# Side-chain edits in a minibinder against an archaeal helix-turn-helix transcriptional regulator

The starting design was a 66-residue minibinder whose two helices lay against a largely helical surface of an archaeal helix-turn-helix transcriptional regulator. All structures and binding outcomes described here were computed, and none was measured in an assay.

Target sequence: MALSHPSGPRTITRFQVGLGSDWKRGGCAAIIAFEVIGSELKLTVLHGLLSGPKRFNELRVATGMCQSSLAKTLKELEDSGIAERKVHLDRPVAVEYRLSPMGQGLFEMIRDLERWAARWVMEGRTREVTQ

Starting design: MSEEELKKETKLFLKALGILFMEFFDTYSLMASGKISPKEGRRRLKWTWNEFKKVVKYYKKKLAES

Predicted starting complex, target first:
């Protein structure tokens, strides 16, 4: 099956075929997602940018982060290619931050983890609550 | 460790992660609606991330043993 896929990454194809069961794949994917996020501050800023571009002070209010922590975290996200800094010159000069295409892909991954958690965790929590 | 034991550990790990992610997003929602202060929200997010780190560290150790 996997050998007939000429365009897919070999790692993804091998992961889907070579493991034989979804439980190992799920564990490894969760570790990878955790490591890509890297910190609660990065997750917090990432979440703050999901609703669209924001200026620094808008992010500071939305995230509740102090100025130094937010500045450091934005630089790290910028350096890793997850966030972009854009300067608007055709208005009063304004600086905005937004998710890059890579950061948008990370958002989709986070949405998949949320759906997965709702499917597996909410079912368990509902059972515990009714008992 | 046996394949069956690792399967059980993986299920527990994924369950713990799901619970912790739900607590993350519940905290963000409470902050956004103003039901908790930004300072209190930040404290909860930090605590939840520390639990996240413990759960991941434990599971990585179990994977290395298999």
């Amino acid at each position: 099956m996997a050998l007939s896929h000429p365009s897919g990454p070999r790692t993804i194809t091998r992961f889907q075929v070579g493991l034989g069961s979804d439980w190992k794949r799920g564990g490894c994917a969760a570790i990878i997602a955790f490591e890509v996020i890297g910190s609660e501050l990065k997750l917090t800023v990432l979440h703050g940018l999901l609703s669209g571009p924001k200026r620094f002070n808008e992010l500071r209010v939305a995230t509740g982060m102090c100025q130094s922590s937010l500045a450091k975290t934005l630089k790290e996200l910028e350096d890793s290619g997850i966030a972009e800094r854009k300067v608007h010159l055709d208005r009063p000069v304004a600086v905005e931050y937004r998710l890059s295409p890579m950061g948008q892909g990370l958002f989709e991954m986070i949405r998949d983890l949320e759906r997965w958690a709702a499917r597996w965790v909410m079912e368990g929590r509902t059972r515990e609550v009714t008992q | 460790m046996s394949e069956e034991e690792l399967k059980k550990e993986t299920k527990l790990f994924l369950k713990a992660l799901g619970i912790l992610f739900m607590e993350f997003f519940d905290t963000y929602s409470l902050m956004a609606s103003g039901k908790i202060s930004p300072k209190e929200g930040r404290r909860r997010l930090k605590w939840t991330w520390n639990e996240f780190k413990k759960v991941v560290k434990y599971y990585k150790k179990k994977l290395a043993e298999s």

Binder helix 1 ran from target W23, past A30 and I110, to T44 and H47. Helix 2 gathered W49, F52, K53 and V56 around target F34, and its K60 formed a salt bridge with target E35. Each mutant was made from the running best, initially this design, and compared with it.

1. The first edit was F to S at position 25 in helix 1, where the ring had rested on target I110 and E114. Carrying it, the binder was predicted to be greatly improved in binding. S25 hydrogen-bonded to target H47 and E114, and the pose shifted, bringing binder K15, L17 and F21 onto target W116, L113 and I37, respectively. A small hydroxyl probably suited this partly polar site better than a bulky ring. This mutant became the running best.

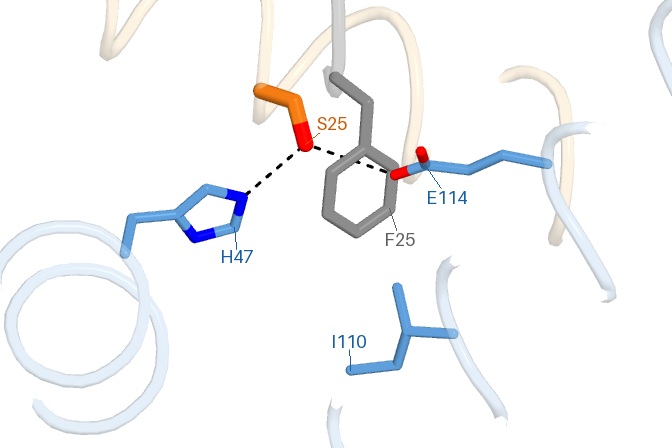
F to S at position 25 beside target H47, I110 and E114, with the old side chain gray, the new one orange and target residues blue. Each close-up shows one of several predicted models, with close polar atoms joined by dashes; some don't hold up in repeat predictions, and the text doesn't count them.

2. The binder's last residue, which had no lasting target contact, was changed from S to L at position 66. The edit gave a predicted affinity that was essentially conserved. L66 reached target K24, but a contact from a presumably mobile chain end seemed to add little, and serine was retained.

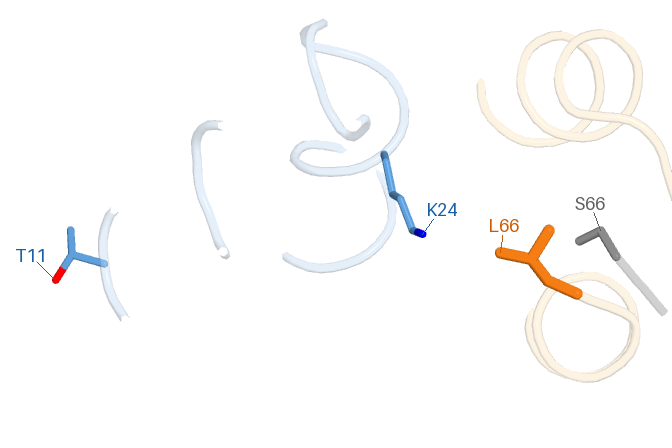
S to L at position 66, with target T11 and K24.

3. In helix 2, F to Y at position 52 added a hydroxyl to a ring that lay against target F34. The modelled complex appeared far less stable than the running best, and the edit was dropped. No reliable placement emerged, though the hydroxyl may have been hard to accommodate among nonpolar neighbours.

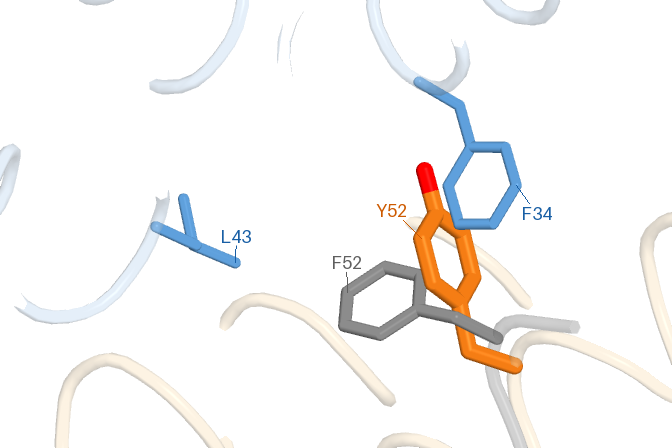
F to Y at position 52, laid onto the earlier pose, with target F34 and L43.

4. This mutant combined K to S at position 15 with K to I at position 60. Binder K15 had leaned on target W116, while K60 had touched target I31 and paired with E35. Introducing both was predicted to lower binding sharply, and neither was kept. The pose was uncertain; losing the tryptophan contact, the salt bridge or both could have been responsible.

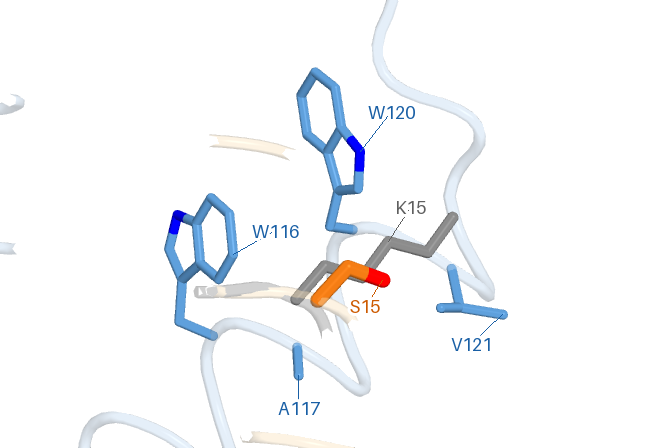
K to S at position 15, laid onto the earlier pose, with target W116, A117, W120 and V121.

5. The edit A to V at position 32 enlarged a helix 1 residue touching target A62. The binder was about unchanged in predicted binding. Valine met the same partner, with minor rearrangements elsewhere, suggesting that this edge of the interface had spare room but offered little reward for filling it. Alanine stayed.

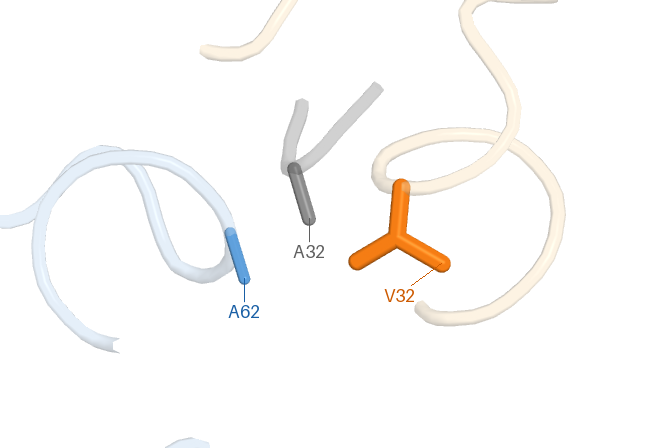
A to V at position 32, with target A62.

6. In helix 1, M to K at position 22 put a charge where methionine had covered target E114 and A118. The computed affinity was compromised, and the edit was set aside. Lysine still touched E114, without a salt bridge, but lost A118, while binder A32 left target A62. The lost packing may have been the cost in this background.

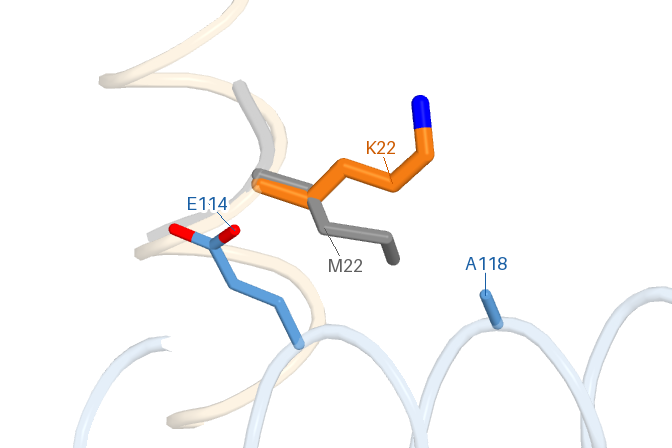
M to K at position 22, with target E114 and A118.

7. Late in helix 1, M to Y at position 31 replaced a side chain resting on target T63. The modelled complex appeared much less stable than the running best, which was retained. Tyrosine kept that contact and hydrogen-bonded to the T63 backbone, but binder Y28 and A32 lost target T63 and A62, respectively. The rigid ring probably displaced its neighbours.

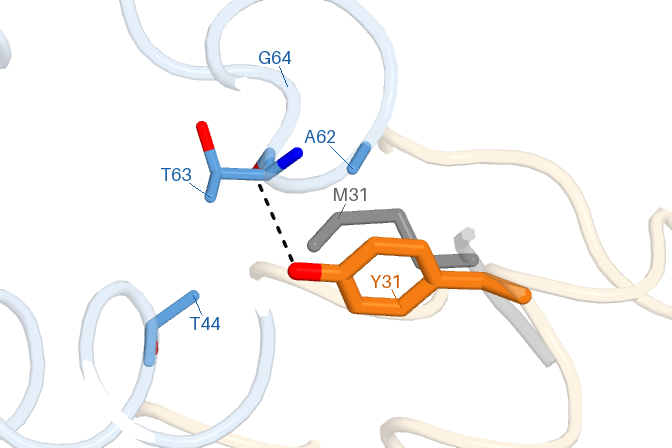
M to Y at position 31, with target T44, A62, T63 and G64.

8. The edits K to M at position 7 and F to R at position 21 came together. Binder K7 had touched target W23, and F21 had sat among target I37, L43, I110, L113 and E114. The pair was predicted to lower binding greatly and was discarded. M7 still met target W23, whereas R21 formed a salt bridge with target E114, lost the hydrophobic partners and approached the like charge of target R111 in a shifted pose. Arginine was the likelier cause, although it was not tested alone.

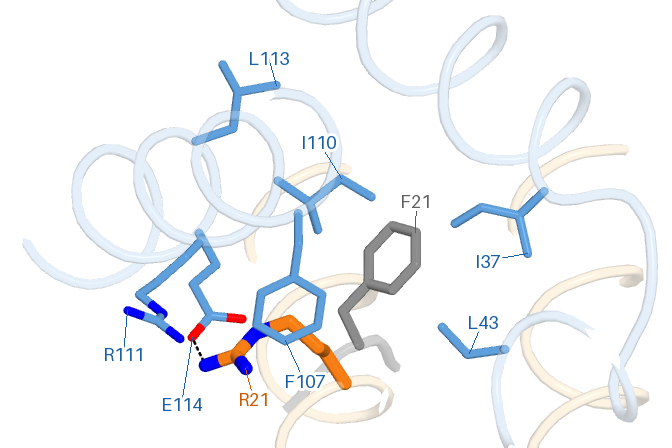
F to R at position 21, with target residues including I37, L43, I110, R111, L113 and E114.

9. In helix 1, K to E at position 11 reversed the charge of a residue that only grazed target W116. Carrying this edit, the binder was improved in predicted binding. Glutamate made equally slight contact, so the contacts did not explain the gain. It may have steadied the helix by pairing with binder K7 and K15, each a turn away. This mutant became the running best.

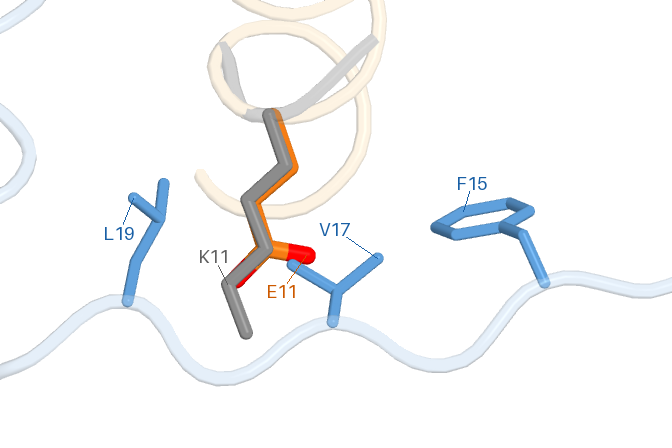
K to E at position 11, with the old binder laid onto the new pose beside target F15, V17 and L19.

10. This mutant joined T to R at position 10 with L to T at position 20. Binder T10 had lain against target W23, while L20 had no persistent target partner. The predicted affinity was severely compromised, and both edits were dropped. With no dependable pose, the cause remained open: arginine may have crowded the tryptophan, or threonine may have weakened the binder's own fold.

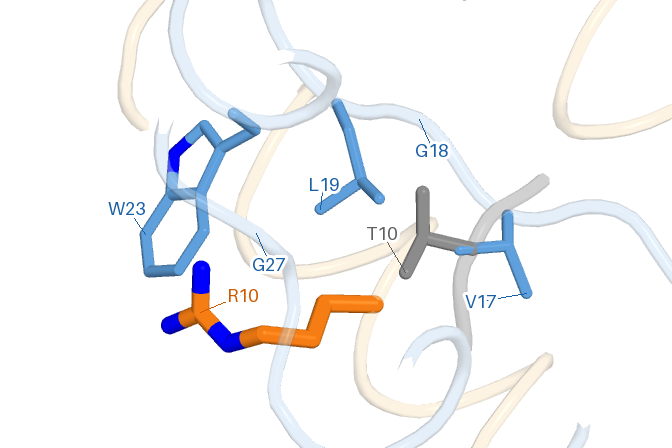
T to R at position 10, with target V17, G18, L19, W23 and G27.

11. The edit E to R at position 11 returned a positive charge to the fringe of target W116. The modelled complex appeared far less stable than the running best, so glutamate stayed. Arginine also just brushed the tryptophan, but binder K15 lost target W120, and S25 lost its hydrogen bonds to target H47 and E114. As with lysine, positive charge here seemed unfavorable, perhaps indirectly.

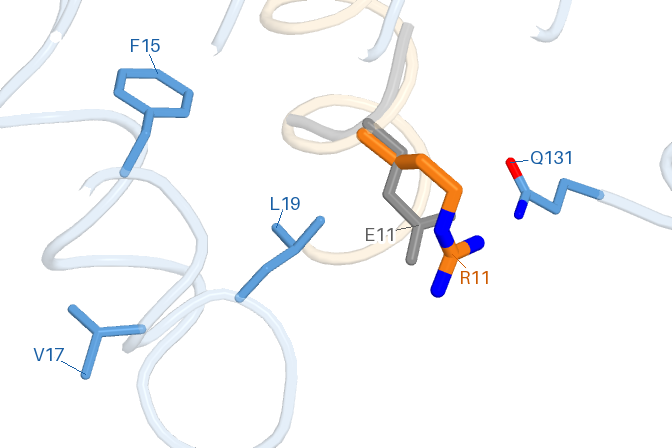
E to R at position 11, with target F15, V17, L19 and Q131.

12. Early in helix 1, E to M at position 3 and K to I at position 7 replaced charged residues that lay on target W23. Introducing them was predicted to lower binding, and neither was kept. M3 found no stable partner, and I7 met target I12 instead. Uncovering the tryptophan plausibly outweighed the added hydrophobicity.

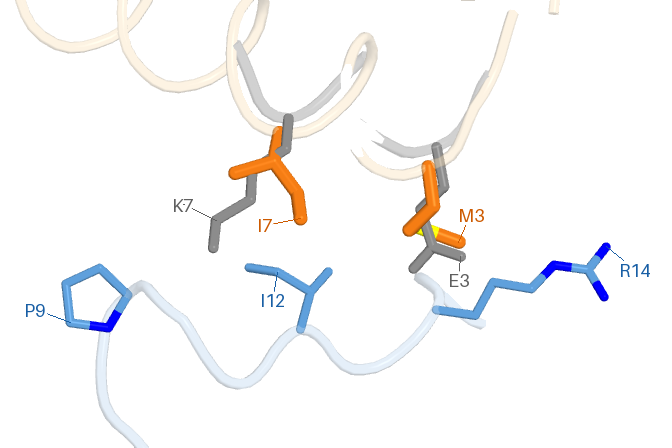
K to I at position 7 and E to M at position 3, with the old binder laid onto the new pose beside target P9, I12 and R14.

13. Next, I to L at position 19 accompanied F to L at position 21. Binder I19 had touched target V121, and F21 had filled the patch around target I37, L43 and I110. The binder was impaired in predicted binding, and the pair was not carried forward. Binder L19 added target A117, but L21 no longer reached I37 or L43, suggesting that leucine was too small to span the patch.

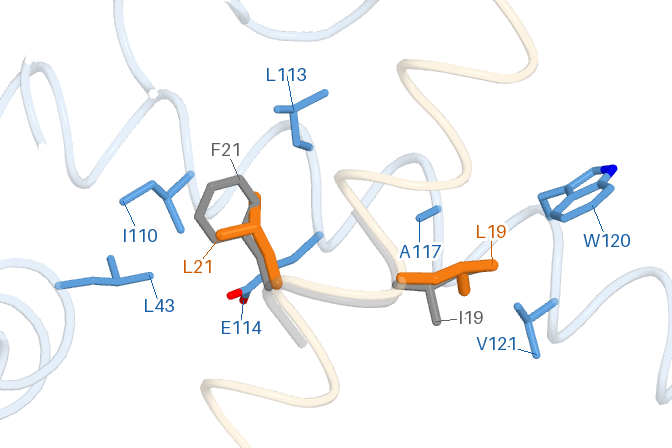
F to L at position 21 and I to L at position 19, with target residues including L43, I110, L113, A117 and V121.

14. The edit A to L at position 32 placed a longer side chain where alanine had met target A62. The computed affinity was roughly conserved. Like valine, leucine found no further partner, consistent with a tolerant, peripheral site. The running best was unchanged.

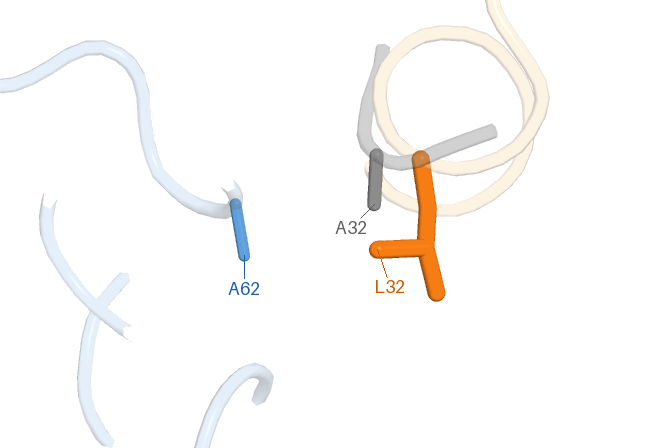
A to L at position 32, with target A62.

15. In helix 1, Y to F at position 28 removed the hydroxyl from a ring lying on target T44, H47, G48 and T63. The modelled complex appeared about as stable as the running best. Phenylalanine held those contacts and added target A62, so the ring probably mattered more than its hydroxyl. Tyrosine was retained.

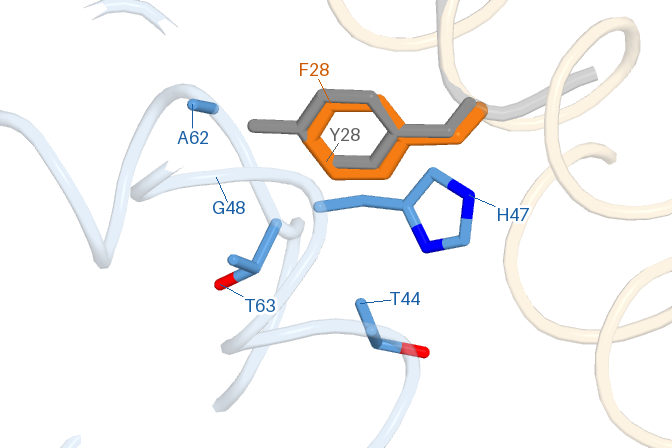
Y to F at position 28, with target T44, H47, G48, A62 and T63.

16. This mutant paired I to L at position 19 with F to M at position 52, where the old residues had touched target V121 and F34, respectively. Introducing both was predicted to raise binding. Each kept its partner, binder L19 adding target A117 and M52 adding target L43, while binder K53 regained target F34. Both nonpolar replacements may have fitted more closely, but neither was tested alone. The mutant became the running best.

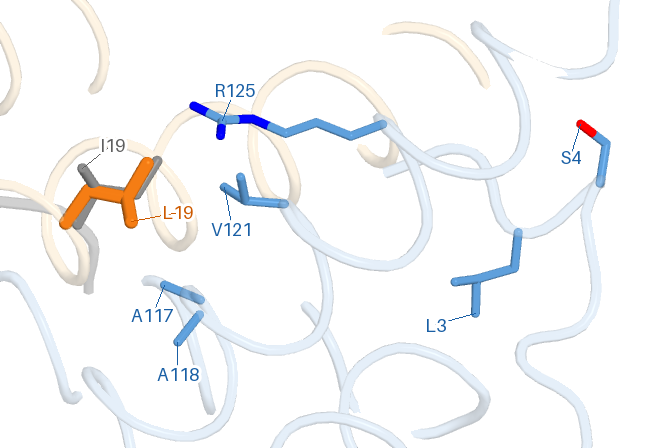
I to L at position 19, with target residues including A117, A118, V121 and R125.

17. In this new background, M to K at position 22 again replaced the methionine on target E114 and A118. The binder was essentially unchanged in predicted binding. This time lysine held both partners, suggesting that reaching A118 mattered more than the charge of the side chain. Methionine stayed.

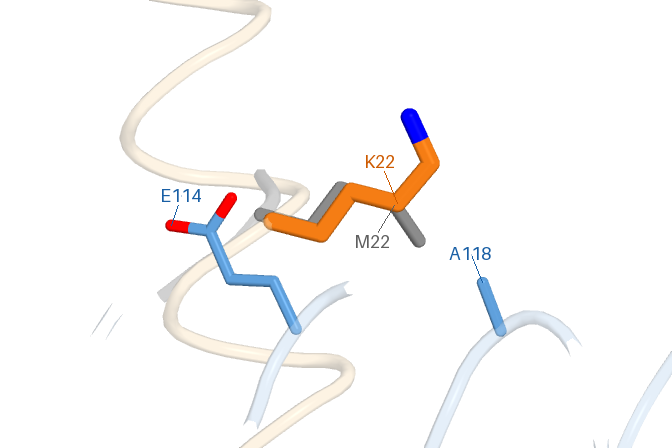
M to K at position 22, beside target E114 and A118.

18. The edits K to A at position 15 and R to Y at position 42 involved both helices. Binder K15 had lain on target W116 and W120, while R42 had formed a salt bridge with target E40, hydrogen-bonded to T44 and touched G64. The predicted affinity was badly compromised, and neither edit was kept. The binder could not be placed with confidence. Alanine was presumably too short for the tryptophans and tyrosine unable to replace the charge pair, but their effects were not separated.

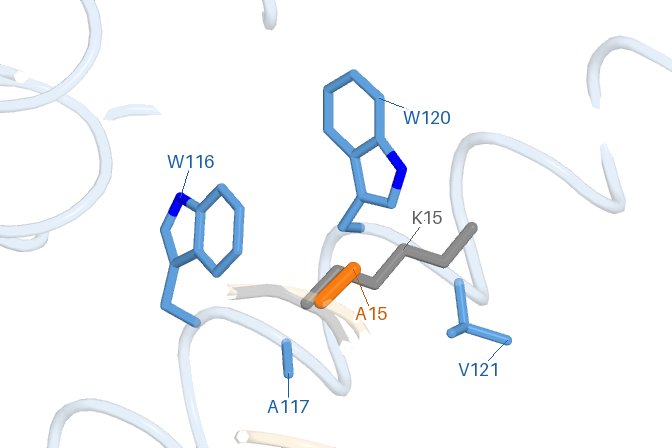
K to A at position 15, laid onto the earlier pose, with target W116, A117, W120 and V121.

The best design overall was mutant 16, whose predicted binding was far better than that of the start and whose interface was modelled with confidence. It carried K to E at position 11, I to L at position 19, F to S at position 25 and F to M at position 52.

Final design: MSEEELKKETELFLKALGLLFMEFSDTYSLMASGKISPKEGRRRLKWTWNEMKKVVKYYKKKLAES

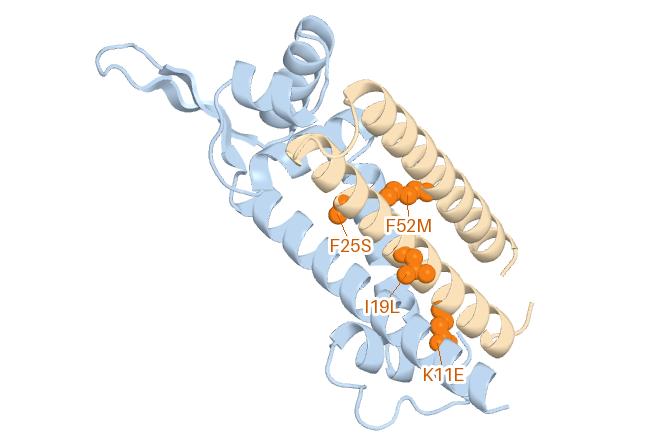
The final complex, with the target pale blue, the binder pale orange and side chains that differ from the start as orange spheres.

The predictions favored a hydrophobic core in which binder F21 spanned target I37, L43, I110 and L113, and binder W49 and M52 lay against target F34 and L43. Methionine at 52 was favored together with leucine at binder position 19. Beside this core, they preferred a small hydrogen-bonding residue at 25, facing target H47 and E114, accepted either tyrosine or phenylalanine at 28, and favored an acidic residue at 11. The best design also kept binder E3, K7 and T10 on target W23, K15 on target W116 and W120, and the salt bridges from R42 and K60 to target E40 and E35, although these positions were edited only in pairs. Binder positions 32 and 66 tolerated larger nonpolar residues without benefit, and methionine was safer than lysine at 22. The predictions argued against phenylalanine at 25, tyrosine at 31 or 52, positive charge at 11 and, on the evidence of paired edits, a smaller or charged side chain at 21.